Interviewer: The target is an immunity protein from Gammaproteobacteria: MIDFKAMIEKERVYDVVSFFAGCTKGIGYPQLDNFFVRYRFNVVSNGELSKVFDEMLRDGVVNFGNKMLVIKGPNWKEPKFVTEKKYGIS

The starting nanobody, numbered sequentially, is: EVQLVESGGGLVQPGGSLTLSCAASGFPISGPLMAWYRQAPGKKRELVAFILELGSTAYMDSVKGRFTISRDNAKNSVYLQMNSLRAEDTAVYYCAARNFRRGLESWGQGTLVTVSS

Co-folded model of the target and the binder:
Amino acid sequence: MIDFKAMIEKERVYDVVSFFAGCTKGIGYPQLDNFFVRYRFNVVSNGELSKVFDEMLRDGVVNFGNKMLVIKGPNWKEPKFVTEKKYGIS
Amino acid sequence: EVQLVESGGGLVQPGGSLTLSCAASGFPISGPLMAWYRQAPGKKRELVAFILELGSTAYMDSVKGRFTISRDNAKNSVYLQMNSLRAEDTAVYYCAARNFRRGLESWGQGTLVTVSS
Repeated sequence: MIDFKAMIEKERVYDVVSFFAGCTKGIGYPQLDNFFVRYRFNVVSNGELSKVFDEMLRDGVVNFGNKMLVIKGPNWKEPKFVTEKKYGIS
Repeated sequence: EVQLVESGGGLVQPGGSLTLSCAASGFPISGPLMAWYRQAPGKKRELVAFILELGSTAYMDSVKGRFTISRDNAKNSVYLQMNSLRAEDTAVYYCAARNFRRGLESWGQGTLVTVSS
């Protein structure tokens, strides 16, 4: 079971977004936003999530796929904490 | 008090066009993610389009190229321009905002779009 609270609190917004985009089907943006609202509200309220996400879209790190899911873009790279299997990631 | 009021729904033939409007009050629409959802009879509500704070937009695949979401901050309104309408677009359309810092979501009453074939 993934410790989303610890992951979202401790990792860069960029890397957390990359993690969700790399999941099997990706993530809907409303669900991604809700994760941050729940566990790290300040990055939503100060506009950081919106700014980081827009930059990641522009840079091809993430993309919108089928059903408007946030998915890997052509420049996506696995976050280090995923490679290290932190927070209960297998 | 936060309110969203949708308008512009109606009966249209396939290939036709409609513009849906969502007038917001109690908050500036420039701050939140703003979205259109729809719900066809017997189906779950689905996300159709959204516009992010910085103006990035996304669309469900079946409406891409036919629908355009836009925001007019001066009128505190969001629009959904729907072109080349198909029977599958028949649904109640809802405007939503995901902005109230505690994950609150405001919804309008919906506006019915019927595309007869």

Designer: All structures and binding effects here are model predictions, and experiments might disagree.

Interviewer: In the binder, I29V changes a CDR1 residue with no steady contact, and A58N replaces a CDR2 alanine resting on target Phe64. Do they improve binding, or are they a liability?

Designer: A predicted liability. The model cannot place this design reliably, so contacts offer no explanation. The start remains our reference, the best design so far.

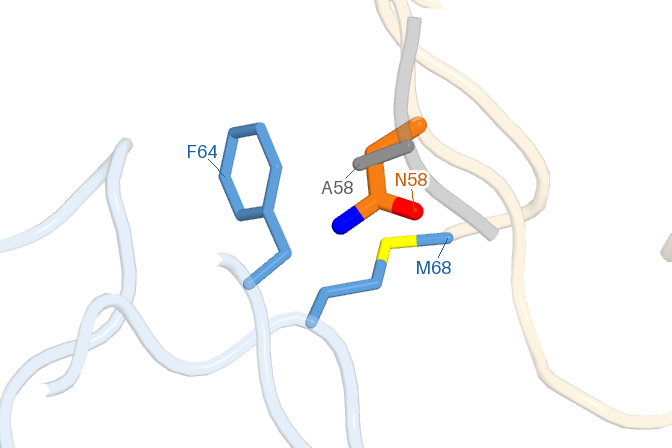
A58N beside target Phe64 and Met68, with the old side chain gray, the new orange and target residues blue. In every panel, a dashed line is a polar contact in that particular model; the text follows the consensus of the predictions, so the two can differ.

Interviewer: E53I replaces a CDR2 glutamate hydrogen-bonded to target Ser50, and F100Q changes a CDR3 residue without steady contacts. Does affinity improve?

Designer: Yes, predicted affinity improves, making this the reference. Ile53 packs against target Ser50, and binder Arg102 gains a hydrogen bond to target Val37's backbone. Losing a negative charge near target Asp54 may help, but neither mutation is isolated.

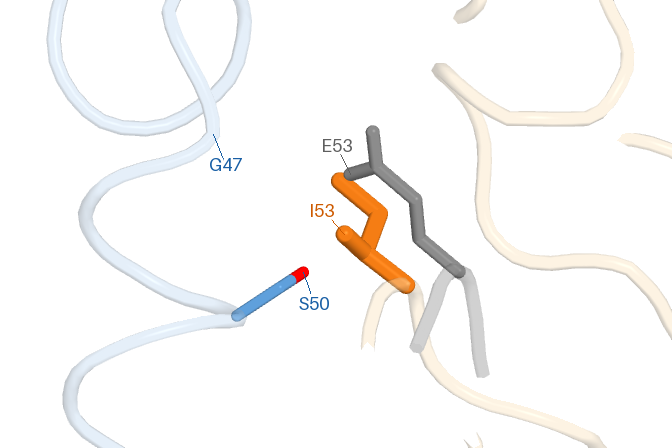
E53I beside target Gly47 and Ser50.

Interviewer: G31N changes a noncontacting CDR1 glycine, A58N the alanine on target Phe64 and Met68, and G103P a CDR3 glycine grazing target Val37. Is binding poorer, as my colleague thinks?

Designer: No, modelled binding is stronger, and all three carry forward. Asn58 keeps alanine's partners, while Pro103 meets target Phe41, perhaps stiffening the loop. Binder Arg98 takes over target Asp33 and Val37 from Asn99, forming a salt bridge, though Arg102 loses its bond.

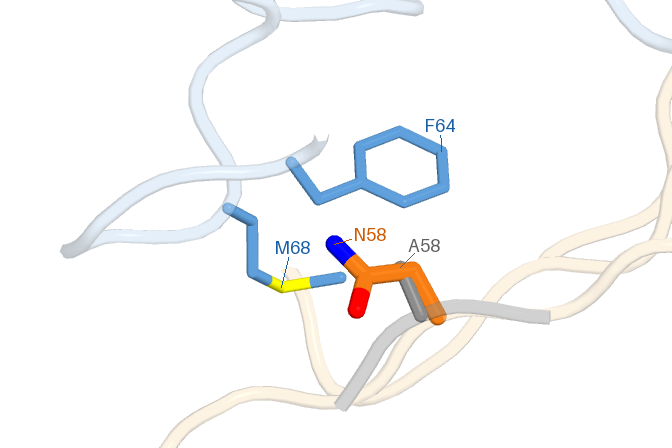
A58N beside target Phe64 and Met68.

Interviewer: I only have budget for improvements. Does I29V, off the interface, qualify together with S56A, which removes a CDR2 hydrogen bond to target Asp54?

Designer: It doesn't; predicted binding falls sharply. Ala56 only brushes target Asp54 and Leu57. Binder Pro32 loses a backbone bond to target Ser50, and Pro103 leaves target Phe41, suggesting the serine helps hold this pose.

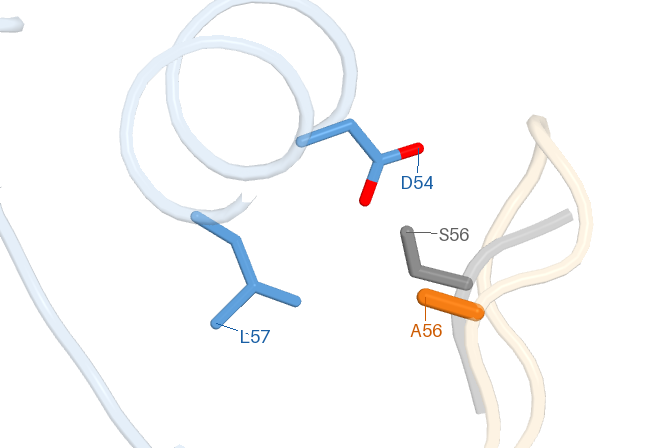
S56A beside target Asp54 and Leu57.

Interviewer: Would S56A, again removing that hydroxyl, be worth keeping with P32A? This CDR1 proline lies against target Val44 and Gly47, besides bonding to Ser50.

Designer: No, computed binding declines. Ala32 has no steady partner and Ala56 makes only glancing contact, so the loss of two attachment points may explain it.

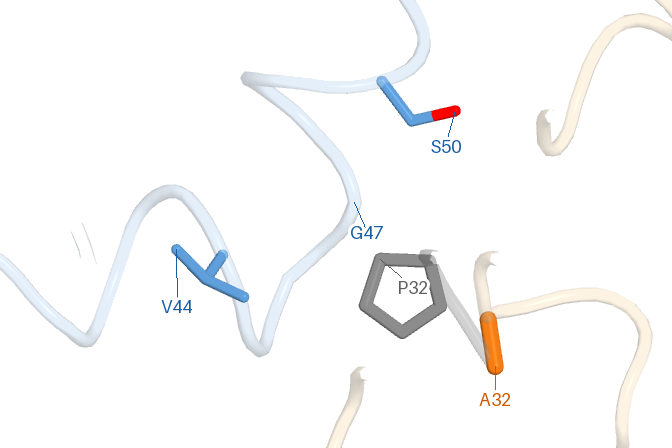
P32A beside target Val44, Gly47 and Ser50.

Interviewer: N58R replaces the asparagine on target Phe64 and Met68, and N99D a CDR3 residue grazing target Phe41. Improvement or liability?

Designer: A large predicted liability, with no dependable pose. A long, charged arginine may suit that hydrophobic patch poorly, though Asp99 could contribute.

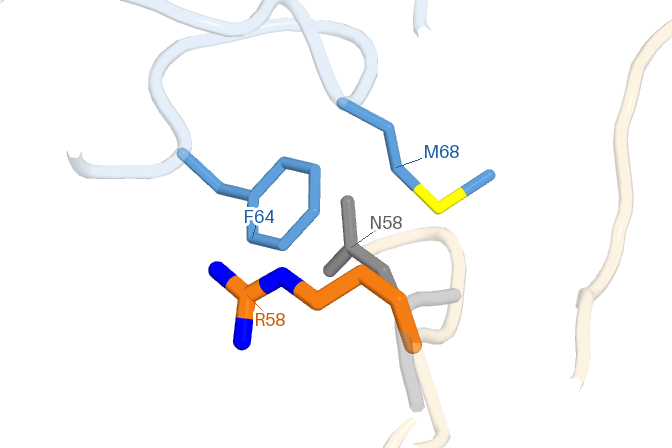
N58R beside target Phe64 and Met68.

Interviewer: Can you tell me whether P32D with S56G improves affinity? They replace the residues hydrogen-bonded to target Ser50 and Asp54.

Designer: Predicted affinity drops steeply, and the binder's placement becomes uncertain. Losing proline's rigidity and serine's hydroxyl could loosen both loops.

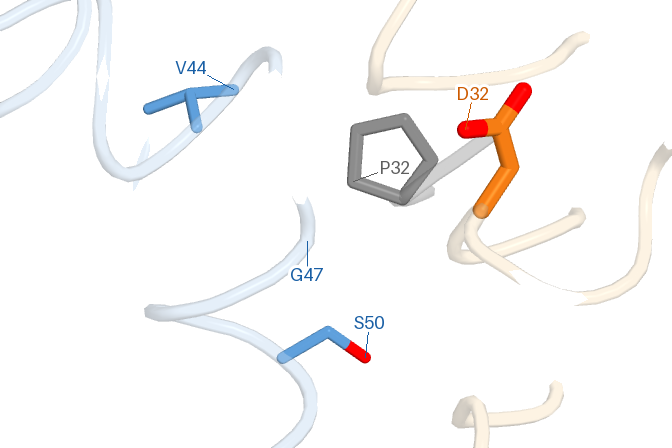
P32D beside target Val44, Gly47 and Ser50.

Interviewer: L54N replaces a CDR2 leucine against target Lys51 and Asp54, S56W the serine bonded to that aspartate, and P103L the proline on target Phe41. Is my colleague right to expect poorer binding?

Designer: Yes, far poorer in the model, which finds no convincing pose. Tryptophan may be too bulky there, but three contact residues change together.

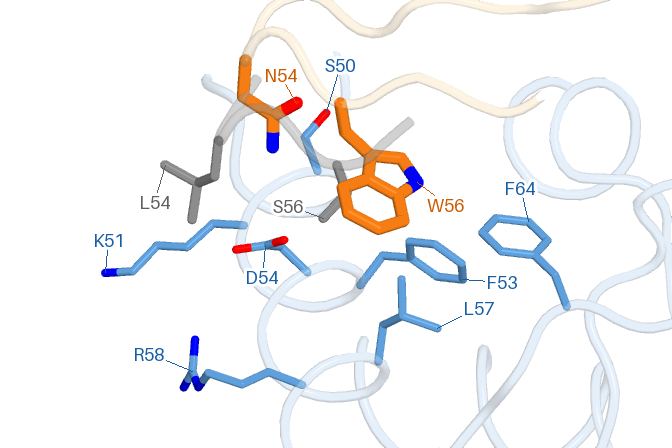
S56W and L54N among target residues including Lys51, Asp54 and Leu57.

Interviewer: P32A removes the proline at target Val44, Gly47 and Ser50, and L104A trims a noncontacting CDR3 leucine. Does this earn a place in my budget?

Designer: It does; predicted binding rises, and this becomes the reference. Neither alanine makes steady contact. Binder Arg98 adds packing on target Asp33, but Ile53 and Ser56 lose hydrogen bonds, and Leu54 leaves target Lys51. These contacts don't explain the gain.

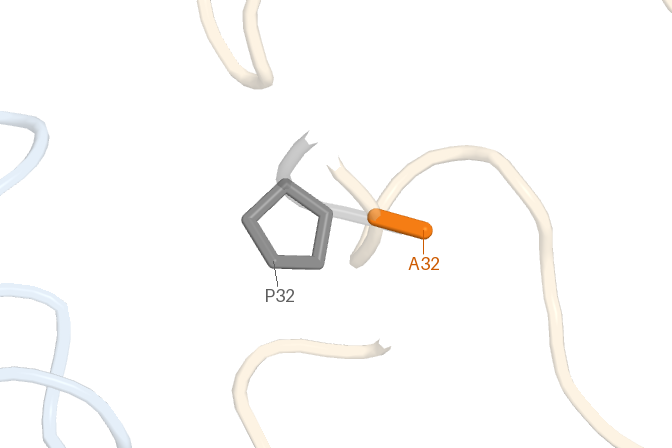
P32A, with the old binder laid onto the new pose and no target residue close enough to draw.

Interviewer: Binder Ser56 now only skims target Asp54 and Leu57. Would S56A alone be worth keeping?

Designer: Yes, modelled binding improves, so it stays. Ala56 just brushes target Leu57. With the hydrogen bond already gone, shedding an unpaired hydroxyl may be favorable. The earlier S56A designs sacrifice an existing bond and carry second mutations.

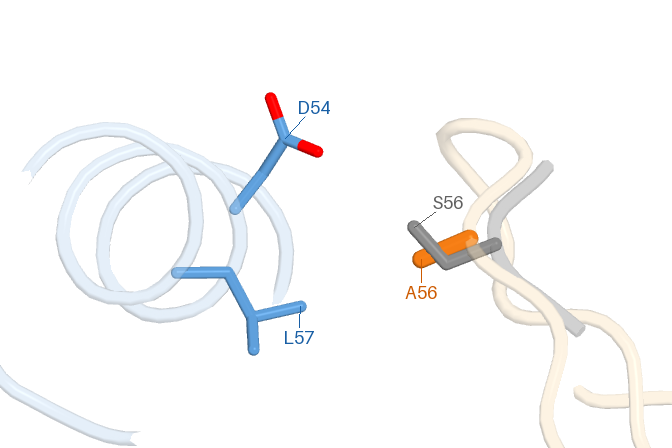
S56A beside target Asp54 and Leu57.

Interviewer: L54Y enlarges the leucine on target Asp54, and N99D changes a residue now without steady contacts. Do they help or hurt?

Designer: They help predicted binding, and both join the reference. Tyr54 spans target Ser50, Lys51 and Asp54, while binder Gln100 gains a hydrogen bond to that serine. The ring plausibly covers more of the helix, though Asp99 may matter indirectly.

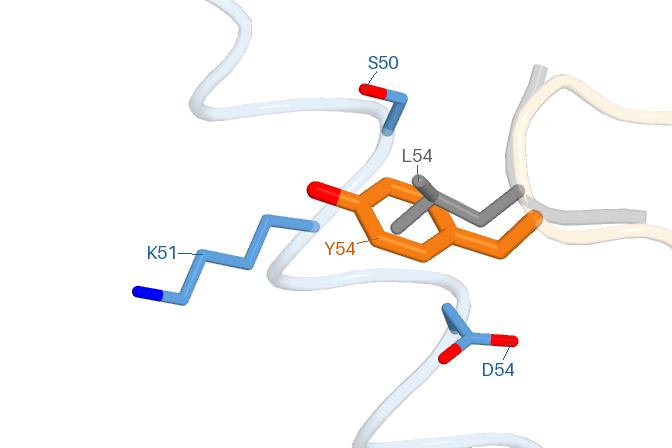
L54Y beside target Ser50, Lys51 and Asp54.

Interviewer: Does affinity improve with I29V, still off the interface, plus L33R, replacing a CDR1 leucine on target Tyr29?

Designer: Yes, computed affinity improves, and both carry forward. Arg33 lies along target Tyr29 and Pro30 and forms a salt bridge with target Asp33. That may outweigh binder Gln100 losing its contacts, although Val29's share is unknown.

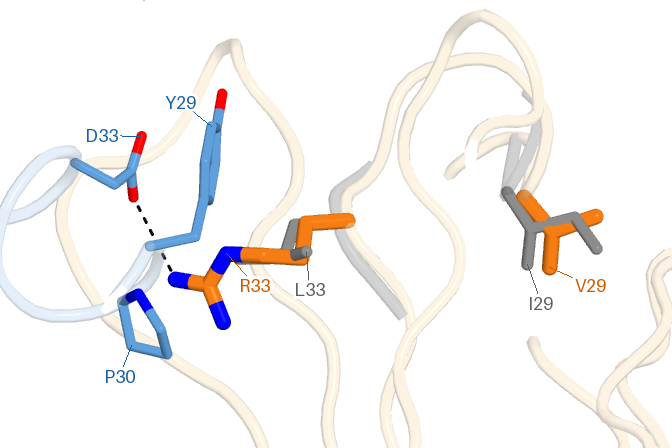
L33R and I29V, with target Tyr29, Pro30 and Asp33.

Interviewer: My colleague thinks N58L, at the asparagine on target Phe64 and Met68, weakens binding. Is that true?

Designer: Yes, according to the prediction. Leucine keeps both partners, but in the binder's framework Leu47 leaves target Pro30 and Asp61 loses its bond to target Lys67's backbone. Leucine may nudge the framework away despite matching the patch's hydrophobicity.

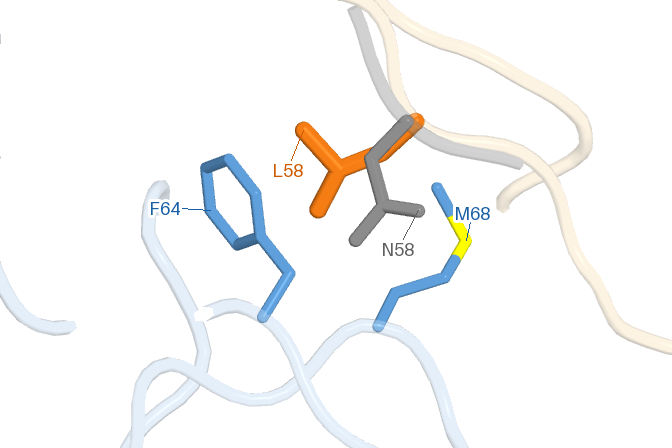
N58L beside target Phe64 and Met68.

Interviewer: N58A and P103G restore the starting residues, where the reference touches target Phe64, Met68 and Phe41. Do they qualify for my budget?

Designer: They don't; predicted binding is about flat, so the reference stands. Ala58 keeps both partners, Gly103 only grazes the target, and binder Leu47 and Arg98 lose some packing. Neither replaced residue seems essential, unless the effects cancel.

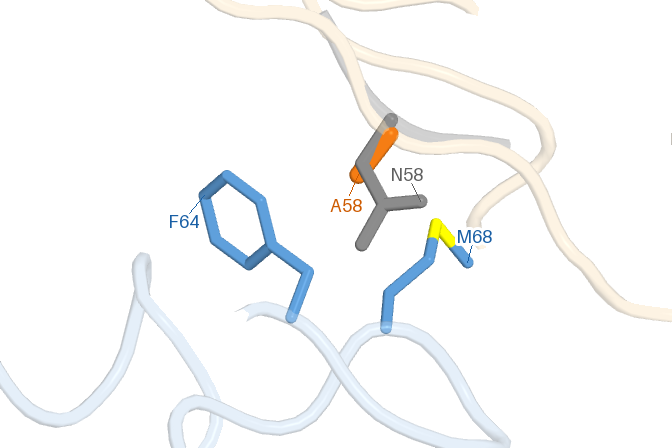
N58A beside target Phe64 and Met68.

Interviewer: Y54N removes the ring across target Ser50, Lys51 and Asp54, and R101W replaces a CDR3 arginine skimming target Phe41 and Ser45. Worth keeping?

Designer: No, modelled binding declines greatly. Trp101 stays peripheral, and Asn54 holds only target Asp54, albeit with a hydrogen bond. Binder Arg33 loses its salt bridge and Ile53 its packing. One polar bond probably cannot replace the ring's coverage.

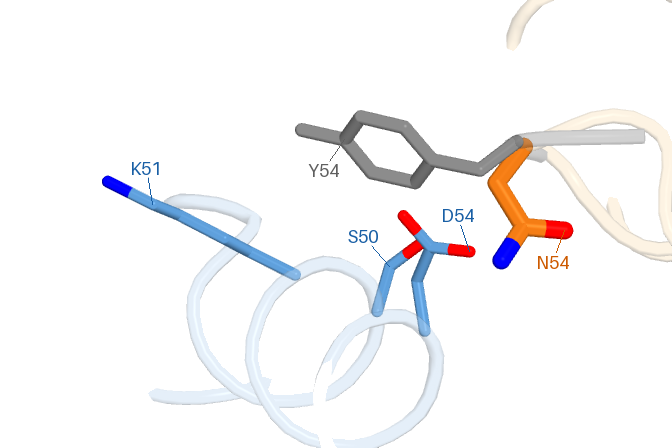
Y54N beside target Ser50, Lys51 and Asp54.

Interviewer: Pair the same Y54N with F50L, shrinking a CDR2 phenylalanine that touches target Tyr29, Phe64 and Met68. Improvement or liability?

Designer: A severe predicted liability. Leu50 contacts target Tyr29 and Pro30 but loses Phe64 and Met68, and Asn54 again holds only the aspartate. Both Y54N designs fare badly, which implicates that mutation without isolating it.

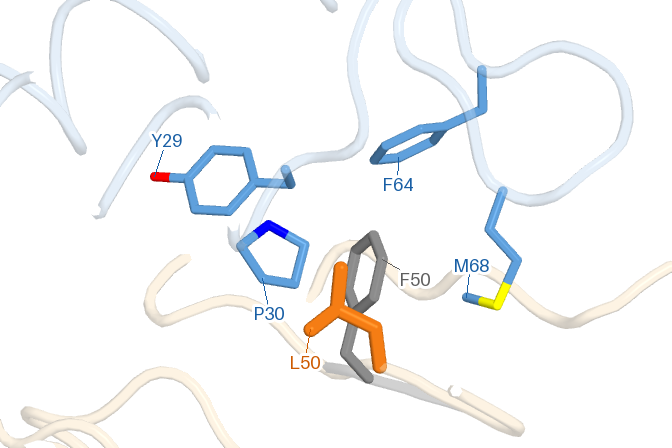
F50L beside target Tyr29, Pro30, Phe64 and Met68.

Interviewer: T57Y changes a CDR2 threonine grazing target Phe64, and R98D the CDR3 arginine that rests on target Val37 and pairs with its Asp33. Does affinity improve?

Designer: No, predicted affinity drops heavily, leaving no trustworthy pose. Reversing the charge likely turns a salt bridge into repulsion, though tyrosine's bulk may also interfere.

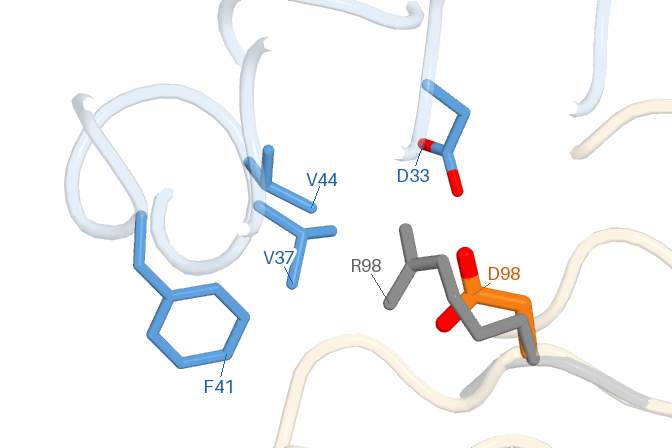
R98D laid onto the earlier design's pose, beside target Asp33, Val37, Phe41 and Val44.

Interviewer: Which design is best overall?

Designer: The one carrying I29V, G31N, P32A, L33R, E53I, L54Y, S56A, A58N, N99D, F100Q, G103P and L104A. It is predicted to bind far better than the start, with a confidently modelled interface: EVQLVESGGGLVQPGGSLTLSCAASGFPVSNARMAWYRQAPGKKRELVAFILIYGATNYMDSVKGRFTISRDNAKNSVYLQMNSLRAEDTAVYYCAARDQRRPAESWGQGTLVTVSS

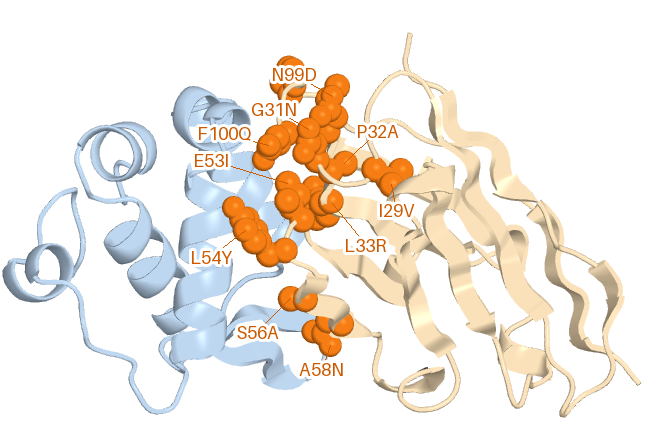
The final complex, with the target pale blue, the binder pale orange and side chains that differ from the start as orange spheres.

Interviewer: What does this target want from a binder?

Designer: The predictions favor arginines at binder positions 33 and 98, both pairing with target Asp33. They favor hydrophobic packing from binder Leu47, Phe50, Leu52 and Met60 across target Tyr29, Pro30, Phe53, Phe64 and Met68. Along the target helix bearing Ser50, Lys51 and Asp54, they favor binder Ile53 and a broad ring at 54.

Binder position 58 accepts asparagine or alanine, and 56 prefers alanine once serine's hydrogen bond is gone. Avoid leucine at 58. On the less certain evidence of combined mutations, also avoid arginine there, an acid at 98, bulk at 56, and smaller replacements for the rings at 50 and 54.